# Tuning a minibinder against a nucleoside diphosphate kinase regulator

The surface this binder covers is a patchwork of short helices, strands and loops, with exposed backbone, nonpolar side chains and a few positive charges. It belongs to a nucleoside diphosphate kinase regulator from Myxococcota, and the sequence here may be just one domain of that protein.

Target sequence: MRANEPAITVTDQDLERLLPILDTNDTPAAEQLDWELRRASVVPHGSVDSDLVTMNADVVYEDLETGEHKTVRVVYPKDANAALGHVSVLAPIGSALLGLRVGQTIEWTVPKGTRRLVVREVHAQR

Starting binder: SKEELEKQVREEYKYLEENKDKMSKKEKKELLKKIFNKLQKVDLDDIDLIDNVYSAYAKYVHGQ

Folding the sequences together gives this model.
Amino acid sequence: MRANEPAITVTDQDLERLLPILDTNDTPAAEQLDWELRRASVVPHGSVDSDLVTMNADVVYEDLETGEHKTVRVVYPKDANAALGHVSVLAPIGSALLGLRVGQTIEWTVPKGTRRLVVREVHAQR
Amino acid sequence: SKEELEKQVREEYKYLEENKDKMSKKEKKELLKKIFNKLQKVDLDDIDLIDNVYSAYAKYVHGQ
Repeated sequence: MRANEPAITVTDQDLERLLPILDTNDTPAAEQLDWELRRASVVPHGSVDSDLVTMNADVVYEDLETGEHKTVRVVYPKDANAALGHVSVLAPIGSALLGLRVGQTIEWTVPKGTRRLVVREVHAQR
Repeated sequence: SKEELEKQVREEYKYLEENKDKMSKKEKKELLKKIFNKLQKVDLDDIDLIDNVYSAYAKYVHGQ
């Protein structure tokens, strides 16, 4: 659980589609995302800024520890496809990216330390 | 060992990705449960592998 983090922003369309999926998924990842979504700032789908990570957005993020850039698309679980770089919103990186904006940082704790990832580009589906 | 489990996670996930089109839904689900359980026992820092396993688990085990 990410205490002391500001509420994420999600679209009303994404929220409506995600909540039923989370209700049927008992994993810790689904519980954490459910908590995030229930405290999120909700905006109309047609009013979202282009720098917001929404469902089906292509996201370029930078790993500040290595300088590497990676591109993923944050998708619903049924659409996940590793070969295409489509990661489930229920995967750790997918859930962490949803609702962030360009320039925002996430921290990911791994056994060998902390990875800091920065959202560099978002190409949201309109 | 944890190193052996990490190797098994990588190999079993590779097998899943190479064979998923030929596997039944039940077969994919059972393999992913095994992979996922092993993943919980190791401390990987390979973001891509972790995300890929979680993504496949959500897709095939929960049917979402």

The 64-residue binder has three helices and makes most of its contacts through the third and its flanking loops. Every structure and effect on binding described here comes from computation, with no experiment behind it. Each round mutates the template, meaning the best binder so far, and is judged against it.

## Round 1: Ile50 to Met, Lys59 to Phe

In the binder's third helix, Ile50 rests on the target's Trp108. Lys59 lies along the target's Pro77, Lys78 and Ala80, hydrogen bonding to the Ala80 backbone.

Predicted affinity decreases, and no reliable bound structure emerges. Phenylalanine has no side-chain hydrogen bond donor, and methionine is floppier than isoleucine, so either could be responsible.

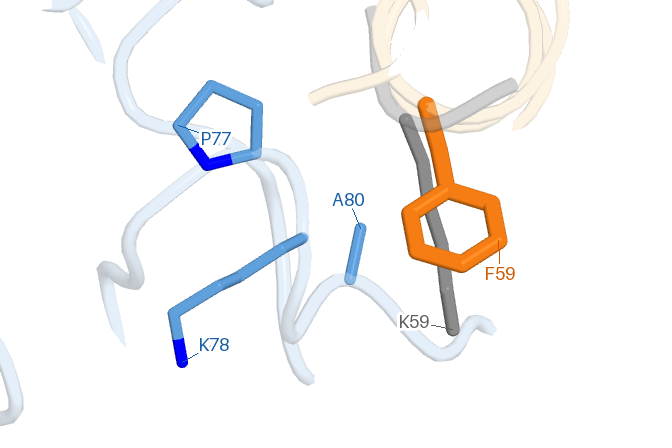
Lys59 to Phe beside the target's Pro77, Lys78 and Ala80, with the old side chain gray, the new one orange and target residues blue. Here and below, any dashes link polar atoms that lie close in one sampled model; some don't hold up in repeat predictions, and the text doesn't count them.

## Round 2: Ile47 to Glu, Ser55 to Thr

Ile47 nestles against the target's Trp108, Arg115 and Leu117. Ser55, two turns along the third helix, hydrogen bonds to the backbone of target Ser88.

The pair is predicted to destabilize the complex, and the binder's placement becomes uncertain. Glutamate brings charge to a largely greasy contact, while threonine keeps the hydroxyl but adds a methyl that may not fit.

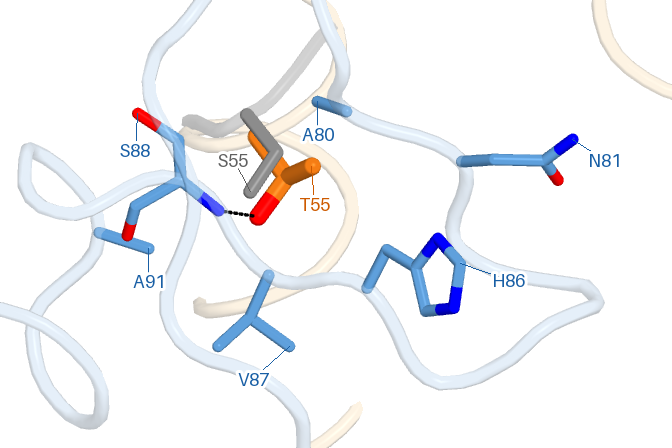
Ser55 to Thr near the target's Ala80, Val87, Ser88 and Ala91.

## Round 3: Lys20 to Val, Asn52 to Gln

Lys20, in the first helix, only grazes the target's Asn81. Asn52, in the third, leans on target Ala82.

Predicted binding is essentially unchanged, and the template stays. Val20 finds no consistent partner, while Gln52 keeps the Ala82 contact, suggesting that both positions have some latitude.

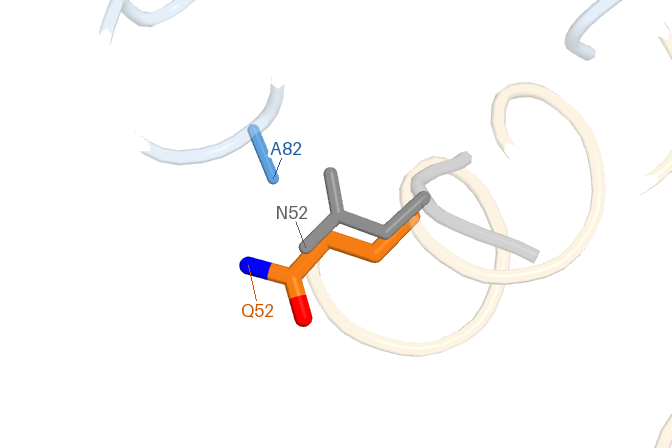
Asn52 to Gln next to the target's Ala82.

## Round 4: Asp51 to Glu, Ser55 to Asp

Asp51 sits against the target's Ala91 and Ile93 and hydrogen bonds to the Ile93 backbone. Ser55 makes the neighboring bond to target Ser88.

Predicted binding is weaker, with no dependable docking arrangement. Backbone hydrogen bonds demand precise reach, so lengthening one side chain and charging the other may disturb both.

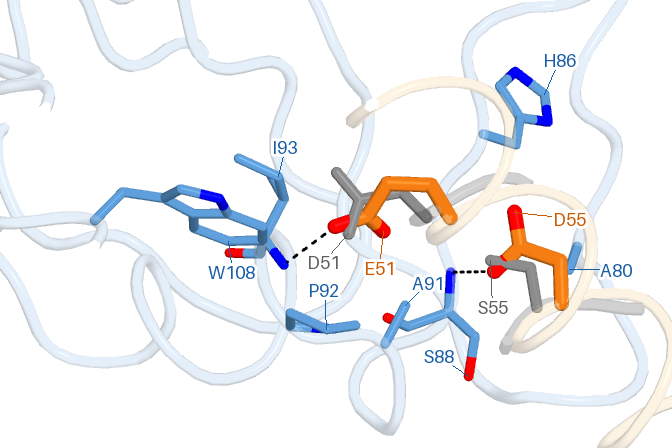
Asp51 to Glu and Ser55 to Asp near the target's Ser88, Ala91 and Ile93.

## Round 5: Glu17 to Lys, Tyr54 to Gln

Glu17 in the first helix brushes the target's Ala82, and Tyr54 in the third covers target Ala91 and Pro92.

Predicted affinity decreases, and the model cannot settle on a complex. Aromatic rings pack well against proline, so losing the ring is a plausible cause, though the charge reversal could contribute.

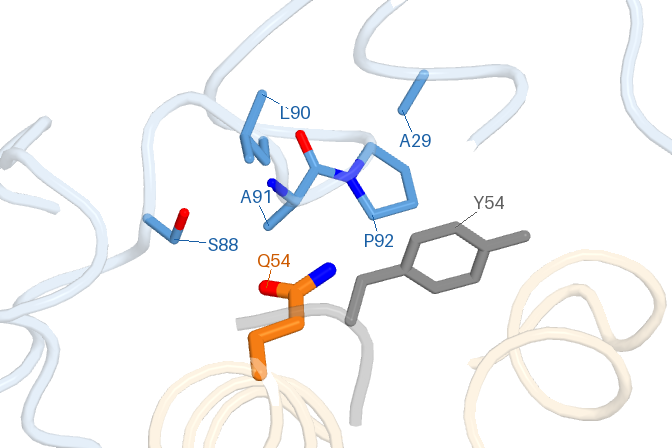
Tyr54 to Gln beside the target's Leu90, Ala91 and Pro92.

## Round 6: Tyr54 to Asn, Ser55 to Asp

These adjacent binder residues contact the target's Ala91 and Pro92 (Tyr54) and Ser88 (Ser55).

The mutations are predicted to destabilize the complex, leaving its geometry unresolved. Asparagine offers little nonpolar surface to a proline, and aspartate may be costly to bury beside the target's backbone.

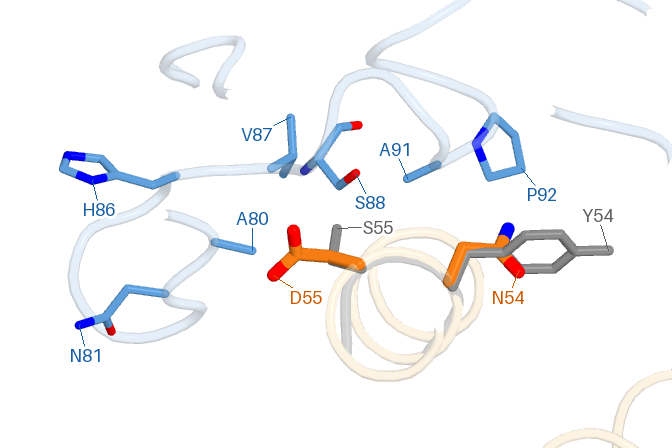
Ser55 to Asp and Tyr54 to Asn, overlaid on the template's pose near the target's Ser88, Ala91 and Pro92.

## Round 7: Asp45 to Leu, Lys59 to Glu

From the loop before the third helix, Asp45 touches the target's Val110, forms a salt bridge with Lys112 and makes a backbone hydrogen bond with Arg115. Lys59 bonds to the backbone of target Ala80.

Predicted binding weakens, and no trustworthy pose is found. Leucine cannot form a salt bridge, and glutamate cannot stand in for lysine as a hydrogen bond donor, so both are suspects.

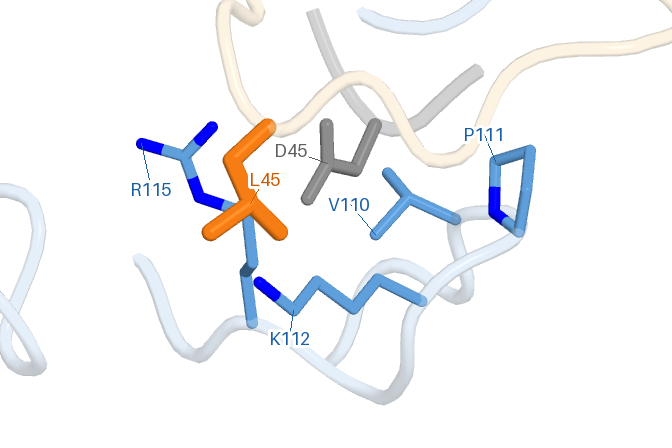
Asp45 to Leu by the target's Val110, Pro111, Lys112 and Arg115.

## Round 8: Asp43 to Tyr, Ser55 to Tyr

The loop residue Asp43 rests on the target's Pro111, while Ser55 tucks against target Ser88.

With two tyrosines, predicted affinity decreases and the binding mode is unclear. A large ring probably overfills the space that serine occupies, although position 43 cannot be cleared of blame.

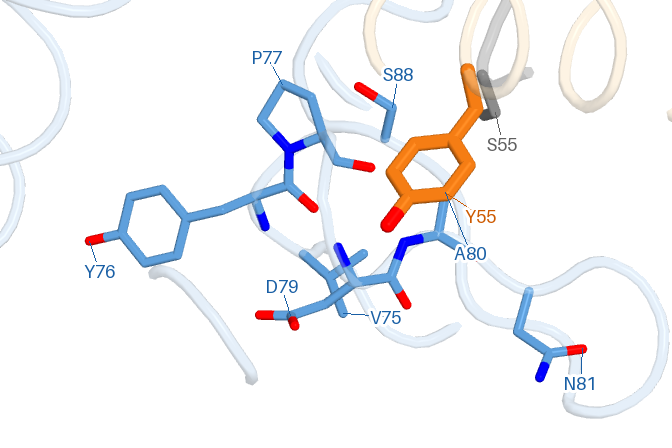
Ser55 to Tyr, overlaid on the template's pose near the target's Pro77, Ala80 and Ser88.

## Round 9: Asp51 to Trp, Lys59 to Trp

Both binder residues hydrogen bond to the target's backbone, Asp51 at Ile93 and Lys59 at Ala80.

Predicted binding is weaker, and the binder has no well-defined position. Bulky, rigid tryptophan is unlikely to reproduce either the short reach of aspartate or the flexibility of lysine.

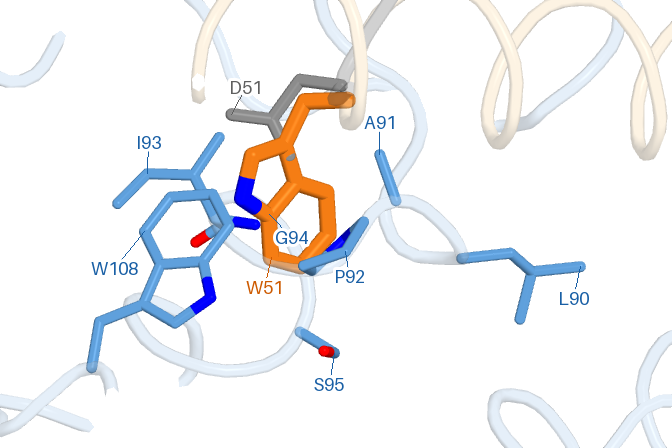
Asp51 to Trp, overlaid on the template's pose near the target's Ala91, Pro92, Ile93 and Trp108.

## Round 10: Asp48 to Gly, Ser55 to Leu

Asp48, early in the third helix, forms a salt bridge with the target's Lys70. Ser55 supplies the hydrogen bond to target Ser88.

This combination is predicted to destabilize the complex and yields no convincing structure. Glycine removes a charge and may loosen the helix, while leucine trades a small hydroxyl-bearing side chain for nonpolar bulk.

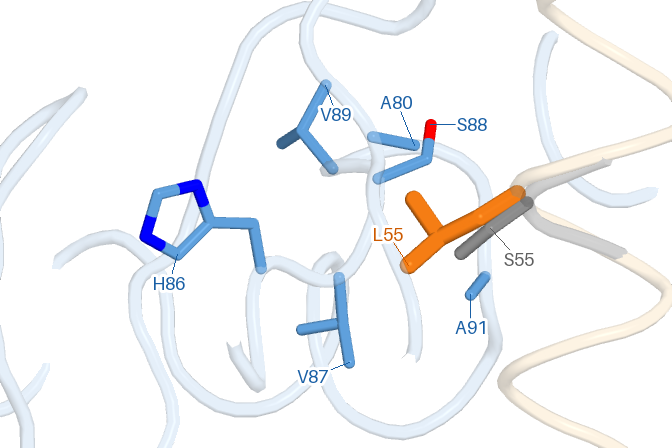
Ser55 to Leu, overlaid on the template's pose near the target's Val87, Ser88 and Ala91.

## Round 11: Tyr13 to Ile, Lys20 to Gln

These first-helix residues make only glancing contacts, Tyr13 with the target's Ala82 and Lys20 with its Asn81.

Predicted affinity decreases, with no credible bound arrangement. Such light contacts do not explain the result. Position 20 tolerated valine earlier, so one guess is that the ring at 13 supports the binder's own fold.

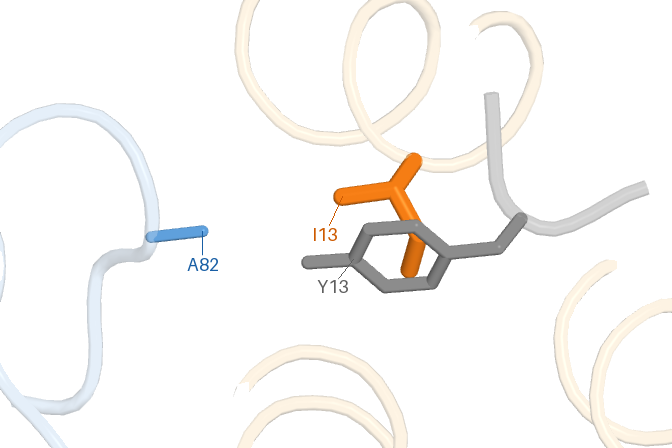
Tyr13 to Ile near the target's Ala82.

## Round 12: Asp48 to Glu, Ala58 to Phe

Asp48 pairs with the target's Lys70. Ala58, late in the third helix, touches only target Leu90.

Predicted binding is much stronger, and this design becomes the template. Phe58 keeps Leu90 and also reaches the target's Asn25, Thr27 and Ala29, whereas Glu48 only skims Lys70. The binder's Asp45 gains a contact with target Pro111 and a hydrogen bond to the Lys112 backbone. The ring is the likelier source of the gain, apparently filling space that alanine left empty.

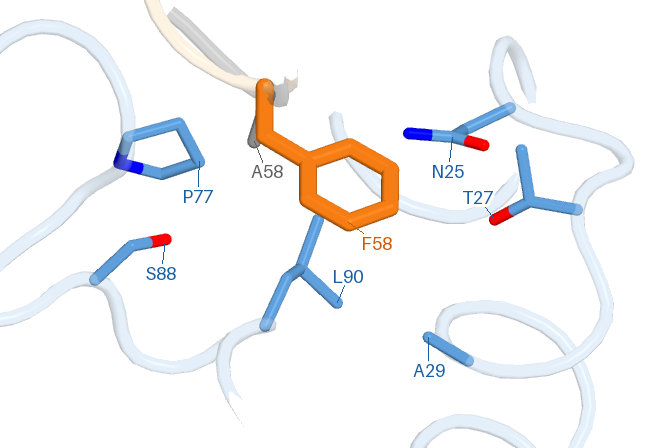
Ala58 to Phe among the target's Asn25, Thr27, Ala29 and Leu90.

## Round 13: Asp51 to Asn, His62 to Ala

Asp51 holds the hydrogen bond to the target's Ile93 backbone, and His62, in the binder's tail, now rests on target Thr27.

Predicted affinity increases, and both mutations are carried forward. Asn51 preserves the hydrogen bond and the packing on target Ala91 and Ile93, while Ala62 just brushes target Asn25 and Thr27. The binder's Asp45 swaps its bond to the Lys112 backbone for a salt bridge, and its Ile50 loses a contact with target Pro92.

Asparagine has the reach of aspartate, unlike glutamate or tryptophan, and may be cheaper to bury because it is neutral. Removing histidine could also help.

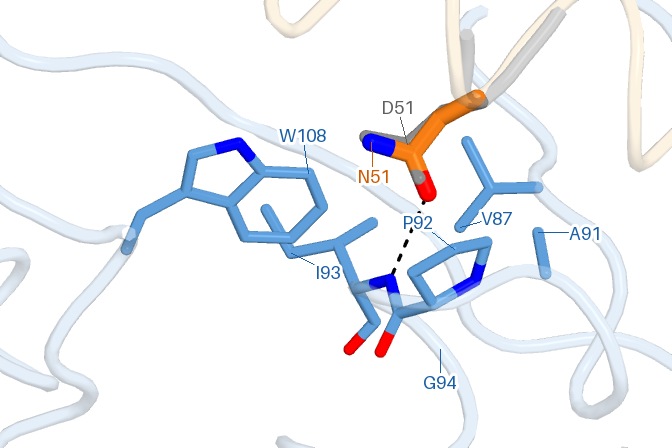
Asp51 to Asn beside the target's Ala91, Pro92, Ile93 and Trp108.

## Round 14: Leu44 to Phe, Glu48 to Gln

The loop residue Leu44 lightly touches the target's Val110 and Pro111. In the current template, Glu48 forms a salt bridge with target Lys70.

Predicted binding is weaker, so the template stands. Phe44 adds no real packing, and Gln48 barely reaches Lys70. The binder's Asp45 trades its Lys112 salt bridge for a backbone hydrogen bond, Asn52 leaves target Ala82, and Ile47 picks up target Val110. The two lost charge pairs are a reasonable explanation.

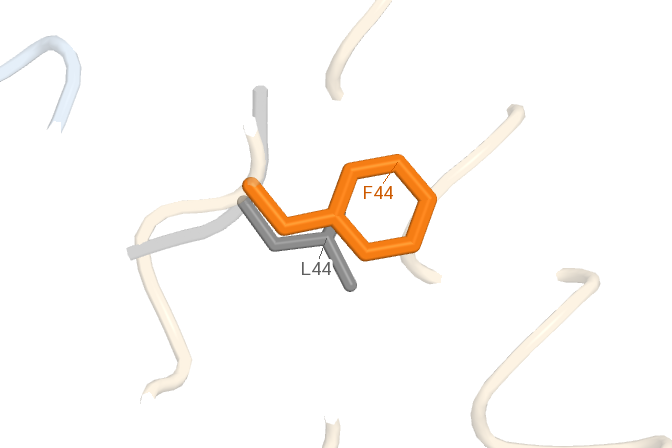
Leu44 to Phe, with no target residue near enough to be drawn.

## Round 15: Tyr13 to Phe, Leu32 to Ala

Tyr13 grazes the target's Ala82, while Leu32, in the second helix, has no regular contact with the target.

The pair is predicted to stabilize the complex and enters the template. The binder's Phe13 and Glu17 now both pack against Ala82, and Phe58 adds target Ala91. Unlike isoleucine, phenylalanine keeps the ring, and shedding the hydroxyl may let it settle closer. Ala32 stays off the interface, but an indirect contribution is possible.

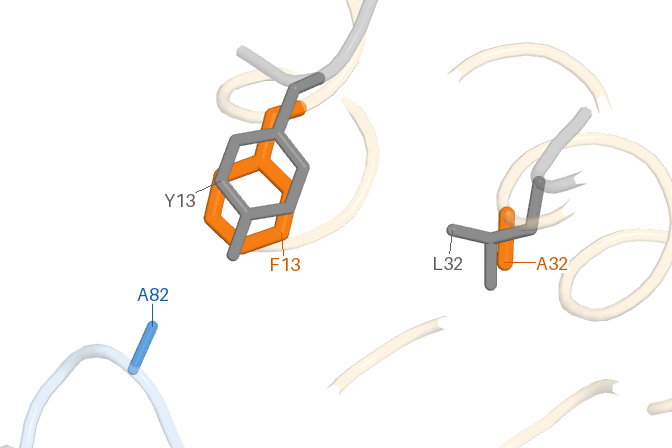
Tyr13 to Phe and Leu32 to Ala, shown with the target's Ala82.

## Round 16: Asn52 to Arg, Ala62 to Gly

Asn52 contacts the target's Ala82, and Ala62 sits at the fringe of target Asn25 and Thr27.

Predicted affinity decreases, and neither mutation is kept. Arg52 still touches Ala82, but Gly62 has no lasting contact. The binder's Phe58 loses target Ala91, though Asp45 regains its bond to the Lys112 backbone. Glycine may loosen the end of the helix, or arginine may suit this spot less than an amide does.

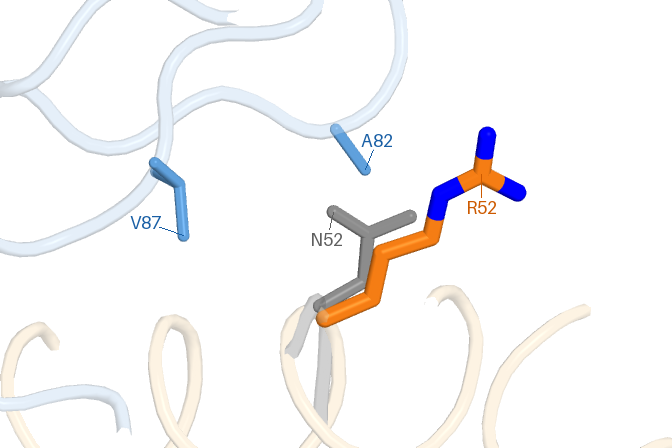
Asn52 to Arg near the target's Ala82 and Val87.

## Round 17: Phe58 to Ala, Gly63 to Gln

Phe58 spans the target's Thr27, Ala29, Leu90 and Ala91. Gly63, in the tail, hardly touches target Thr24 and Asn25.

Predicted binding is weaker, and the template is retained. Ala58 reaches only Leu90. Gln63 gains a hydrogen bond to target Thr24, and the binder's Gln64 packs there too, but these additions apparently cannot make up for the ring. That supports the reading of round 12.

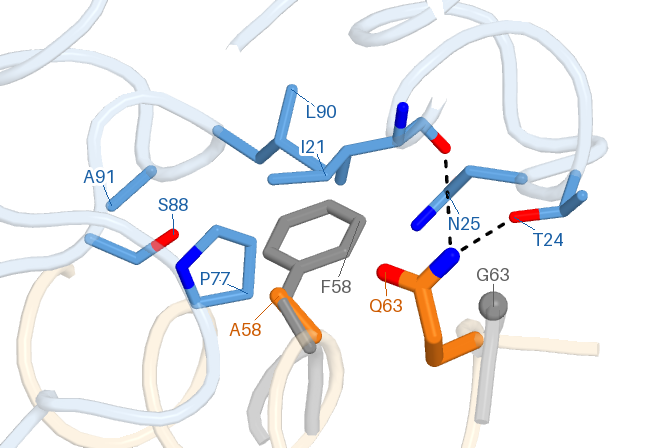
Phe58 to Ala and Gly63 to Gln near the target's Thr24, Asn25, Leu90 and Ala91.

## What this target wants from a binder

The best design comes from round 15. It carries Phe13, Ala32, Glu48, Asn51, Phe58 and Ala62, and its predicted binding is far stronger than at the start, with a confidently modelled interface.

Final binder: SKEELEKQVREEFKYLEENKDKMSKKEKKELAKKIFNKLQKVDLDDIELINNVYSAYFKYVAGQ

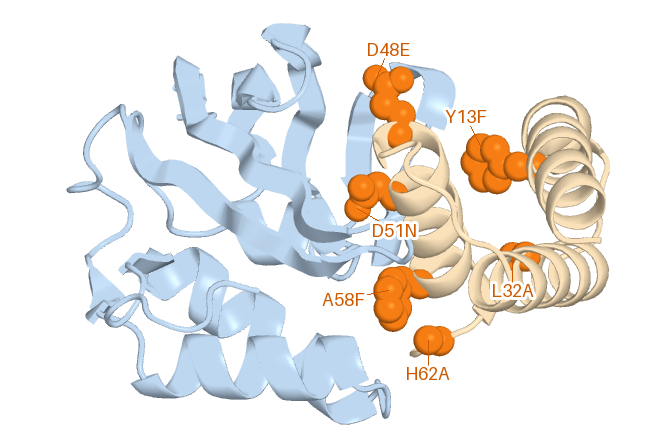
The whole final complex, with the target pale blue, the binder pale orange and side chains that differ from the start as orange spheres.

Because mutations came in pairs, individual preferences remain inferences. The predictions favor a third helix with nonpolar packing at three points: Phe58 across the target's Thr27, Ala29, Leu90 and Ala91, Tyr54 on its Pro92, and Ile47 on its Trp108.

They also favor precisely sized polar side chains facing the target's backbone: Asn51 for Ile93, Ser55 for Ser88 and Lys59 for Ala80. Toward the edges, they prefer acidic residues at binder positions 45 and 48, facing target Lys112 and Lys70, and a phenylalanine at 13 against target Ala82.

The predictions argue against enlarging Ser55, since every design that did so lost its well-defined pose. They also disfavor longer side chains at 51, aromatic or acidic ones at 59, a charge at 47, and giving up the rings at 13, 54 or 58.